# Designing a minibinder for an archaeal K Homology domain protein

The target is the K Homology domain-containing protein from a Candidatus Aenigmatarchaeota archaeon.

Target sequence: MFDYVLIPEEKLKILKSNKKICEELEDLCSCKFHFSDVVEIDCDDPLRTLRIKEVLKAFGRGFEIDDCLNLLDESYSLEIIEVPEFSGKSRNRQIELKGRVIGKEGKSKNLIEKYAEVKLAIYGKTISIIGKWDRVRIAREAVEMLLSGRLHGSVYRFLESQTR

Starting binder sequence: SMDAMIEEMMAVLLDILAKTKDPELRRLAIKALAVMHAYVYVSEGEGEDEELLAEMEELVKDFLAQAKRVGVRKGLGVMRRFLQ

Folding the sequences together gives this model.
Amino acid sequence: MFDYVLIPEEKLKILKSNKKICEELEDLCSCKFHFSDVVEIDCDDPLRTLRIKEVLKAFGRGFEIDDCLNLLDESYSLEIIEVPEFSGKSRNRQIELKGRVIGKEGKSKNLIEKYAEVKLAIYGKTISIIGKWDRVRIAREAVEMLLSGRLHGSVYRFLESQTR
Amino acid sequence: SMDAMIEEMMAVLLDILAKTKDPELRRLAIKALAVMHAYVYVSEGEGEDEELLAEMEELVKDFLAQAKRVGVRKGLGVMRRFLQ
């Protein structure tokens, strides 16, 4: 079964140049990849096709490959939040809002990851979340509260209330 | 919004890519998809966004011209609107 996945040129170059990563993914998922400006995937099974698309999409969003592999498990999901939906076109505003989610020395990002039991990646115009379905929903709300300007203390209390 | 229009174009291009066997139309679709994806998800603004939009317009014009040559006509309204 053929399908296509879009990932950033920078990440695509990593896959093209590192045959070891590509071969490990192909072996693990029983798929074959063909590279151009997109990733063409050929798997024996439609379910594997759906799962490997999510793995590659997450790799393109800036996650480490080991975190991406969790998406082979159907209990895990990937959410992608587009920062311009909150910031508009302003580059400075996009940087500001991404900075709110990261926090000083990464403290805000790490706290969300710990409380909700998710992984976050901030890359390009997106903030993305990997985790189990119910955890990702909680983390998404926390991130969106920060992007909307809510105080960090309020967001942390929200996370505590949702994870007990 | 501009991002919503571009995402709609990406969906149309993926559908056409799944159905067409014309090599040039496929080549143009793939290049346009890569530029659109970079604009929506990757670029951090400034002049890069302006350069991506300019490249995107050129690719969409070339895509529509090739689609006409090979008789692919349905679903292309969003791309014509993008060029207006």

Every structure and every effect on binding described here is computed rather than measured.

1. In binder helix 2, H37 rests against target L6, I7 and P8 and hydrogen-bonds to the L6 backbone. In the following loop, binder E44 forms a salt bridge with target K98 and also contacts R91 and G124. Do H37->V and E44->Q together undermine what the starting design does well? Yes, predicted binding weakens, and both changes are dropped. The binder can no longer be placed reliably on the target. Losing the ring, the charge or both could be responsible.

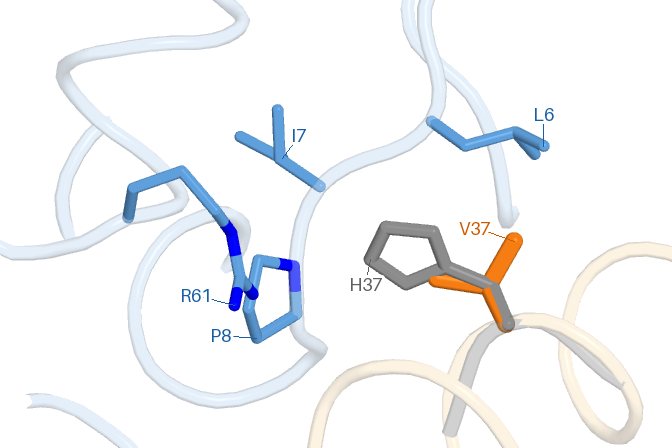
H37->V laid onto the earlier design's pose, with the old side chain gray, the new one orange and target L6, I7, P8 and R61 blue. Only one of the repeated predictions is pictured each time, with dashes for its possible hydrogen bonds; the discussion ignores those that don't recur across predictions.

2. Binder L33, in helix 2, sits against target L6. Does L33->V make the association less stable? No, predicted stability is about the same, and the starting design stays. Valine still reaches L6, which suggests that a smaller hydrophobic side chain is enough here.

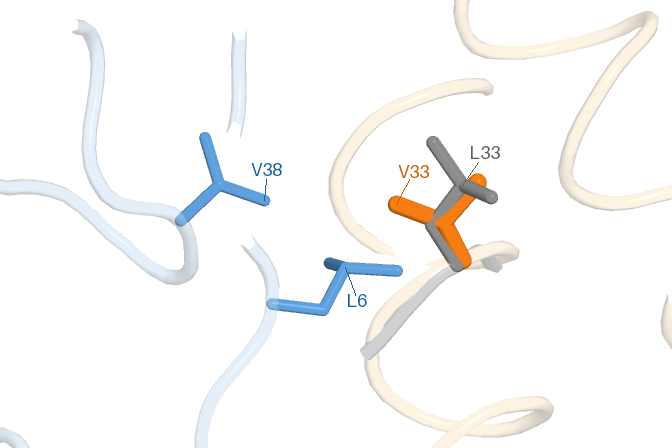
L33->V beside target L6 and V38.

3. Binder L14, in helix 1, only grazes target Y4. Before L14->V goes on an order sheet, should we expect it to hurt binding? No, it is predicted to be essentially neutral, and it is not kept. Valine makes no lasting target contact, but there is probably little to lose.

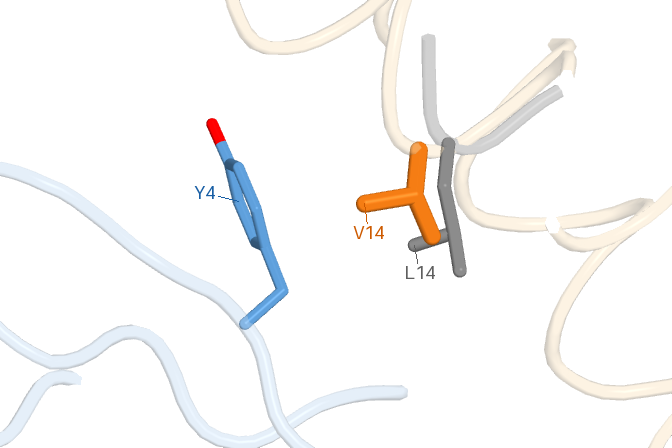
L14->V near target Y4.

4. If we swap in L33->M, replacing the binder leucine that meets target L6, does the binder hold on any differently? Not really; the modelled hold is the same, and leucine stays. Methionine also lies against L6, so this contact seems to accept hydrophobic side chains of several shapes.

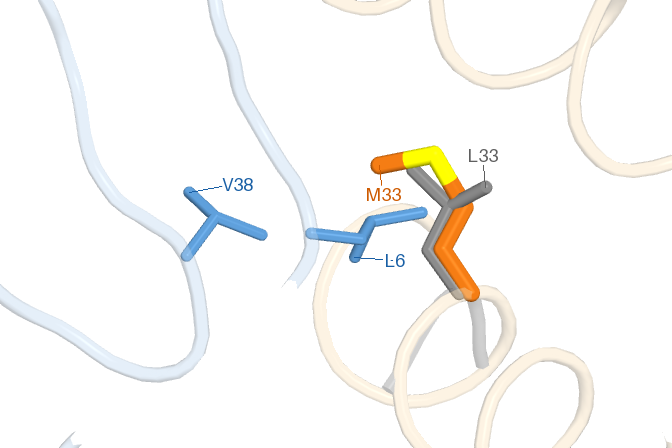
L33->M beside target L6 and V38.

5. Binder A38, in helix 2, has no consistent contact with the target. Does A38->E undermine the existing interface? No, it builds on it with a large predicted gain, and this becomes the best design so far. The glutamate hydrogen-bonds to the backbone of target E9, although it brings two negative charges close together. Reaching a polar partner that alanine cannot engage probably outweighs the repulsion.

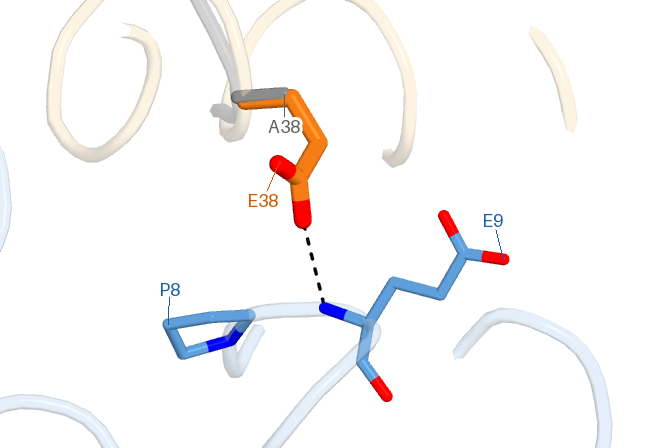
A38->E with target P8 and E9.

6. Binder D49, in helix 3, forms a salt bridge with target K125. Does D49->N make the complex less stable? No, computed stability is much the same, and aspartate stays. The uncharged asparagine only brushes K125. The bridge apparently contributes little, as is common when water can compete for both charges.

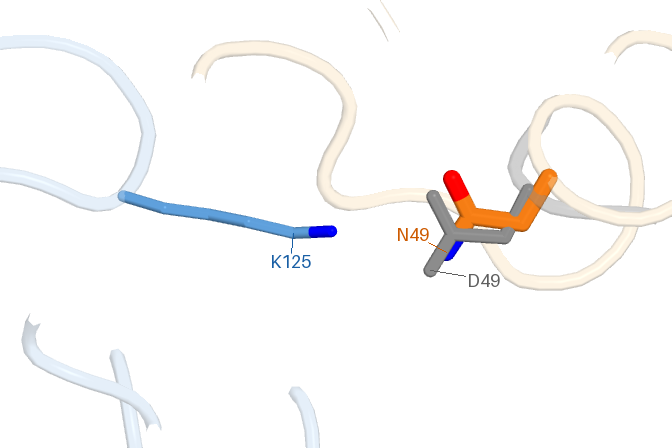
D49->N near target K125.

7. Binder I30, in helix 2, lies against target D37 and V38. Would ordering I30->K cost us any binding? No, it is predicted to help, and it joins E38 in the best design so far. Lysine keeps the V38 contact and adds a salt bridge with target E40. It probably suits this patch because its hydrocarbon stem can cover valine while its charged tip meets an acid.

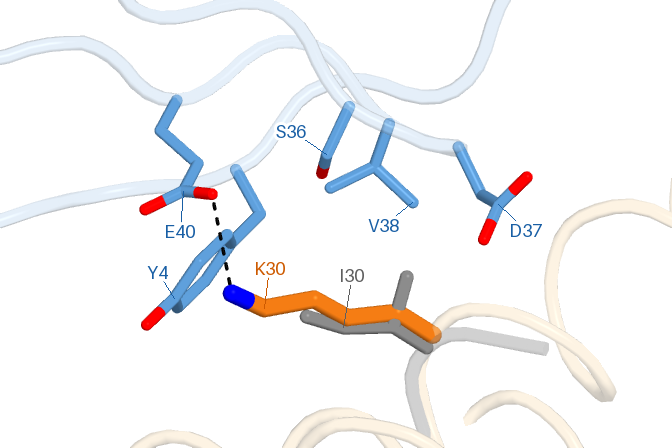
I30->K among target Y4, S36, D37, V38 and E40.

8. Binder E38 touches target E9 and bonds to its backbone despite their like charges. If we reverse the charge with E38->R, does the binder hold on differently? Not really; the prediction is about the same, so glutamate stays. Arginine forms a salt bridge with target E10 instead. Since opposite charges do equally well, what likely matters is a long polar side chain that finds a partner on this stretch.

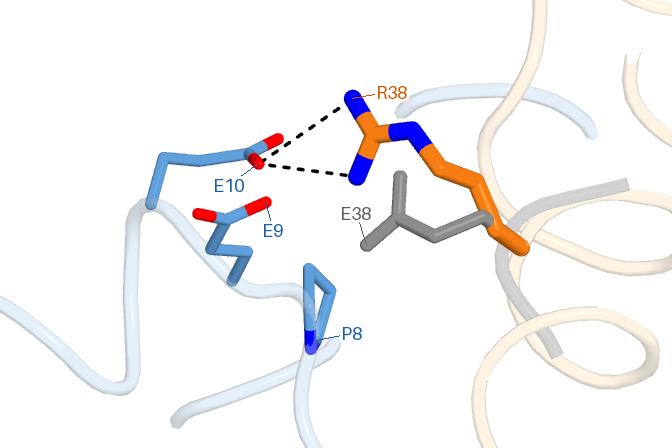
E38->R with target P8, E9 and E10.

9. In binder helix 1, E7 sits near the like charge of target E82, while A18 has no regular partner. Do E7->K and A18->H undermine the best design so far? No, they improve its predicted binding, and both are carried forward. K7 forms a salt bridge with E82, and H18 hydrogen-bonds to target D3 while leaning on Y4. Turning repulsion into attraction may help, as may the added histidine contacts, but their contributions cannot be separated.

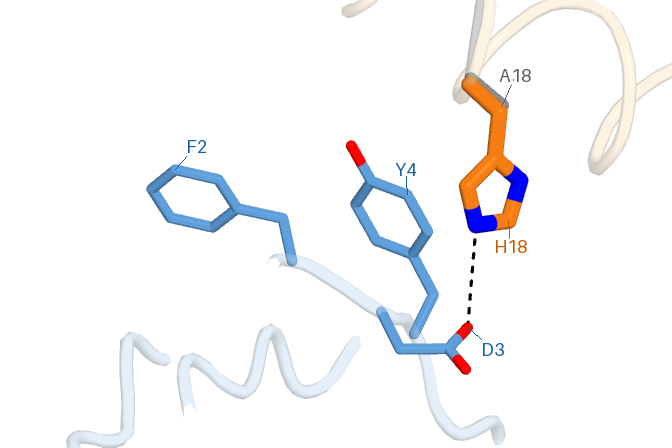
A18->H beside target F2, D3 and Y4.

10. Binder R26, in helix 2, hydrogen-bonds to target Y4. Does R26->M destabilize the association? No, modelled stability is about level, and arginine is retained. Methionine loses the bond and only skims Y4, suggesting that this bond on its own is dispensable.

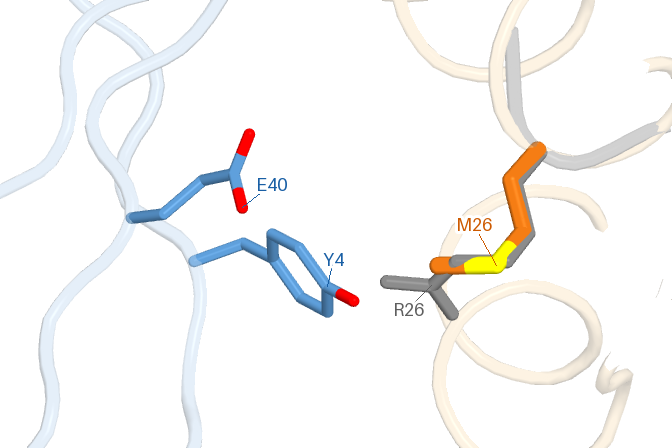
R26->M near target Y4 and E40.

11. Binder L33 still meets target L6, now with K30 a helical turn away. Before we order L33->V in this setting, does it hurt binding? No, it is again neutral in the prediction, and leucine stays. Valine keeps the L6 contact, and the backbone of binder L17 gains a hydrogen bond to target Y4 without evident benefit. Position 33 appears as tolerant as before.

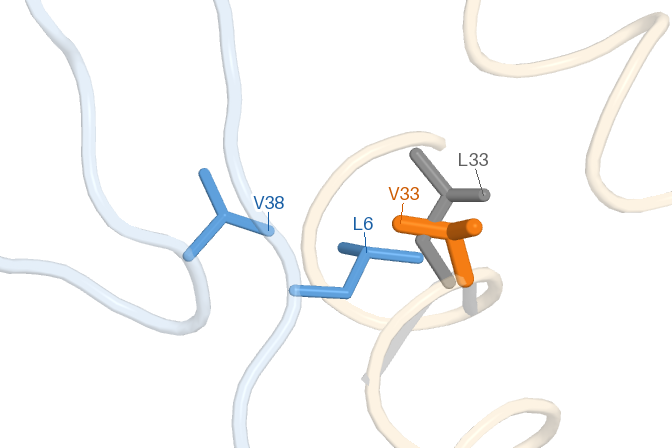
L33->V in the updated binder, beside target L6 and V38.

12. Binder G45, in the loop after helix 2, grazes target R91, and binder D49 now only brushes target K125. If we swap in G45->D and D49->E, does the hold change? Not really; it is predicted to be as before, and neither is kept. D45 finds no steady partner, while the longer E49 forms a salt bridge with K125. This fits the idea that the bridge matters little, though the two changes could offset each other.

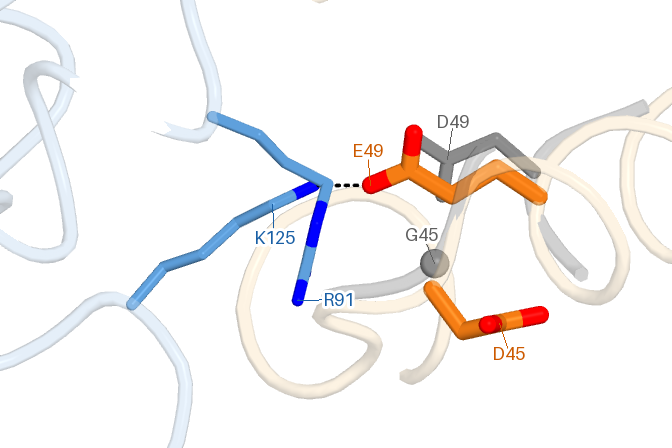
G45->D and D49->E with target R91 and K125.

13. Binder H37 rests on target L6, I7 and P8. Does H37->Y undermine that fit? No, the design keeps pace in predicted binding, and histidine stays. Tyrosine preserves those contacts and adds a hydrogen bond to target R61 for no clear gain. Covering the patch with a ring may be the main job here, which would also fit the first design, although that one changes E44 too.

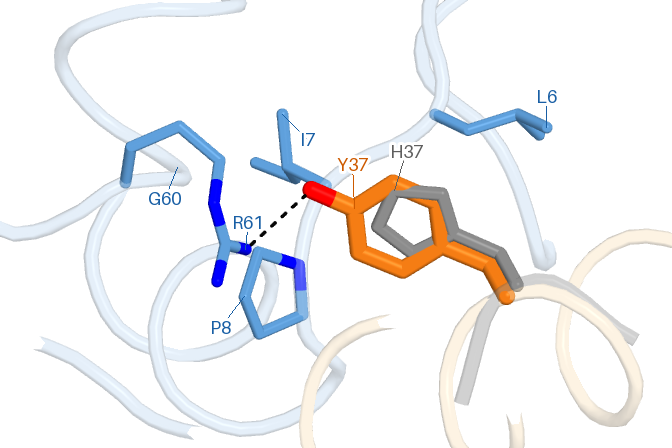
H37->Y among target L6, I7, P8, G60 and R61.

14. Binder L17, in helix 1, nestles against target Y4. Does L17->F make the association less stable? Yes, it is predicted to be far less stable, and leucine stays. Phenylalanine touches target Y4 and E40, and binder L14 now meets Y4, but the hydrogen bonds from binder H18 to target D3 and from binder R26 to Y4 disappear. The bulky ring probably disturbs the fit around Y4. Losing the R26 bond is unlikely to be the whole explanation, since R26->M is tolerated.

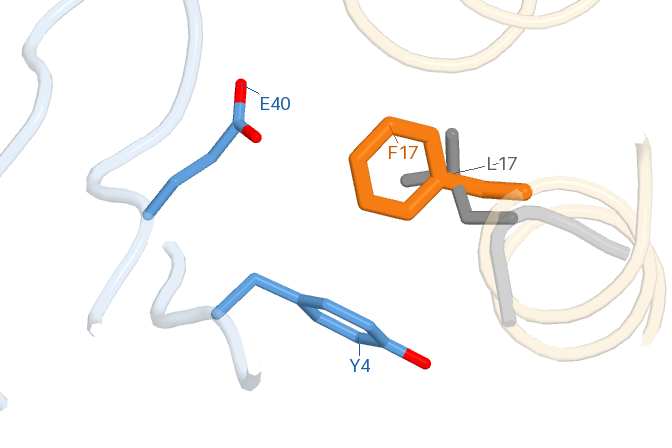
L17->F beside target Y4 and E40.

15. Binder G45 makes only glancing contact with target R91. If G45->D goes on the order sheet alone, does binding suffer? No, the computed effect is essentially neutral, and glycine stays. Aspartate also just grazes R91, so a nearby opposite charge seems to offer little when no salt bridge forms.

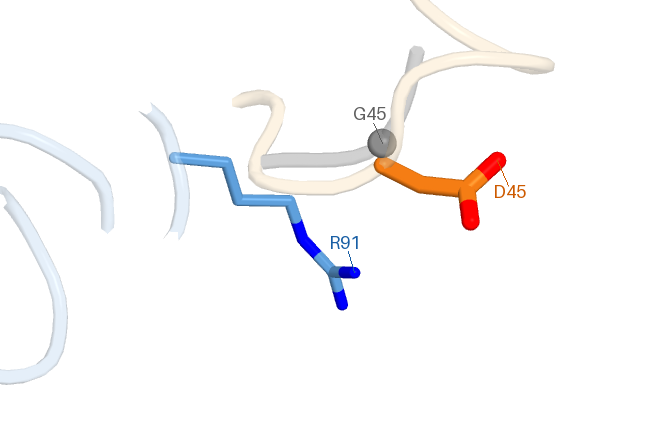
G45->D near target R91.

16. Binder V40, in helix 2, lightly touches target K125. If we swap in V40->W, does the binder hold on any differently? Yes, its predicted hold weakens, and the change is dropped. Tryptophan hydrogen-bonds to target E82. Elsewhere, binder H37 bonds to the target L6 backbone, and binder Y41 and V42 gain contacts with target T126 and Y123, respectively. These added contacts do not explain the loss, though the large ring may be hard to accommodate.

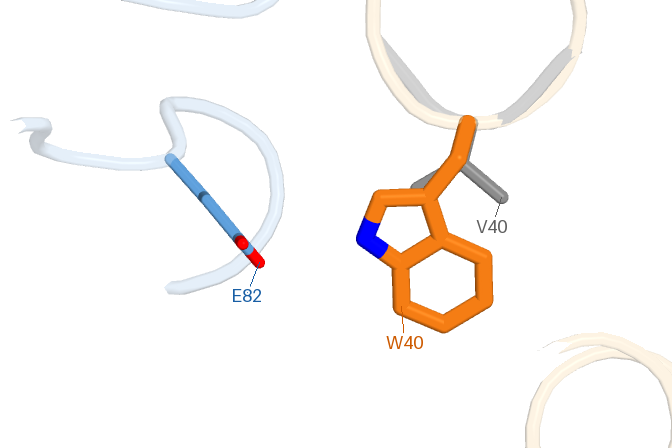
V40->W beside target E82.

The best design overall is design 9, which carries E7->K, A18->H, I30->K and A38->E. It is predicted to bind far better than the starting design, and its interface is modelled with confidence.

Final binder sequence: SMDAMIKEMMAVLLDILHKTKDPELRRLAKKALAVMHEYVYVSEGEGEDEELLAEMEELVKDFLAQAKRVGVRKGLGVMRRFLQ

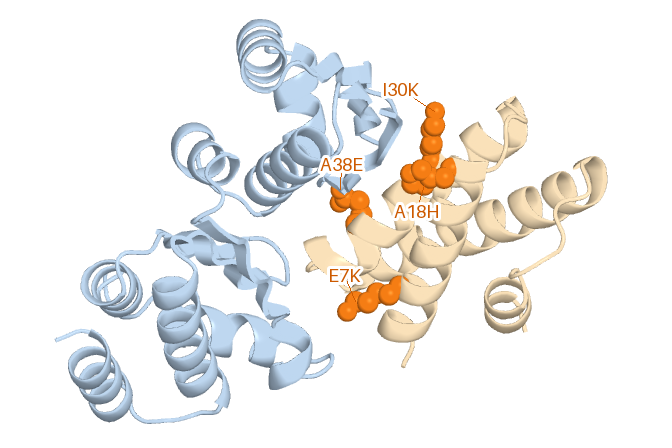
The whole final complex, with the target pale blue, the binder pale orange and the side chains that differ from the start as orange spheres.

What does this target want from a binder? The predictions favor an interface built mainly on helix 2. Binder L33, H37 and V42 cover the hydrophobic stretch from target L6 to P8, while the backbones of binder Y39, Y41 and S43 hydrogen-bond to target K125, and binder E44 pairs with target K98. Position 33 accepts leucine, valine or methionine, and position 37 does equally well with histidine or tyrosine.

Around that core, the predictions favor polar side chains that reach the target's acidic patches. The largest single gain comes at binder position 38, where glutamate far outperforms alanine and arginine does about as well. Lysine is favored at position 30, spanning target V38 and E40. On helix 1, K7 and H18 are favored as a pair, facing target E82 and D3, with leucine at position 17 against target Y4.

The predictions argue against phenylalanine at binder position 17, tryptophan at 40, and giving up the H37 ring and the E44 charge together. They are largely indifferent to the changes tried at positions 14, 26, 45 and 49. Extra contacts alone are a poor guide, since a design can gain several and still be predicted to bind less well.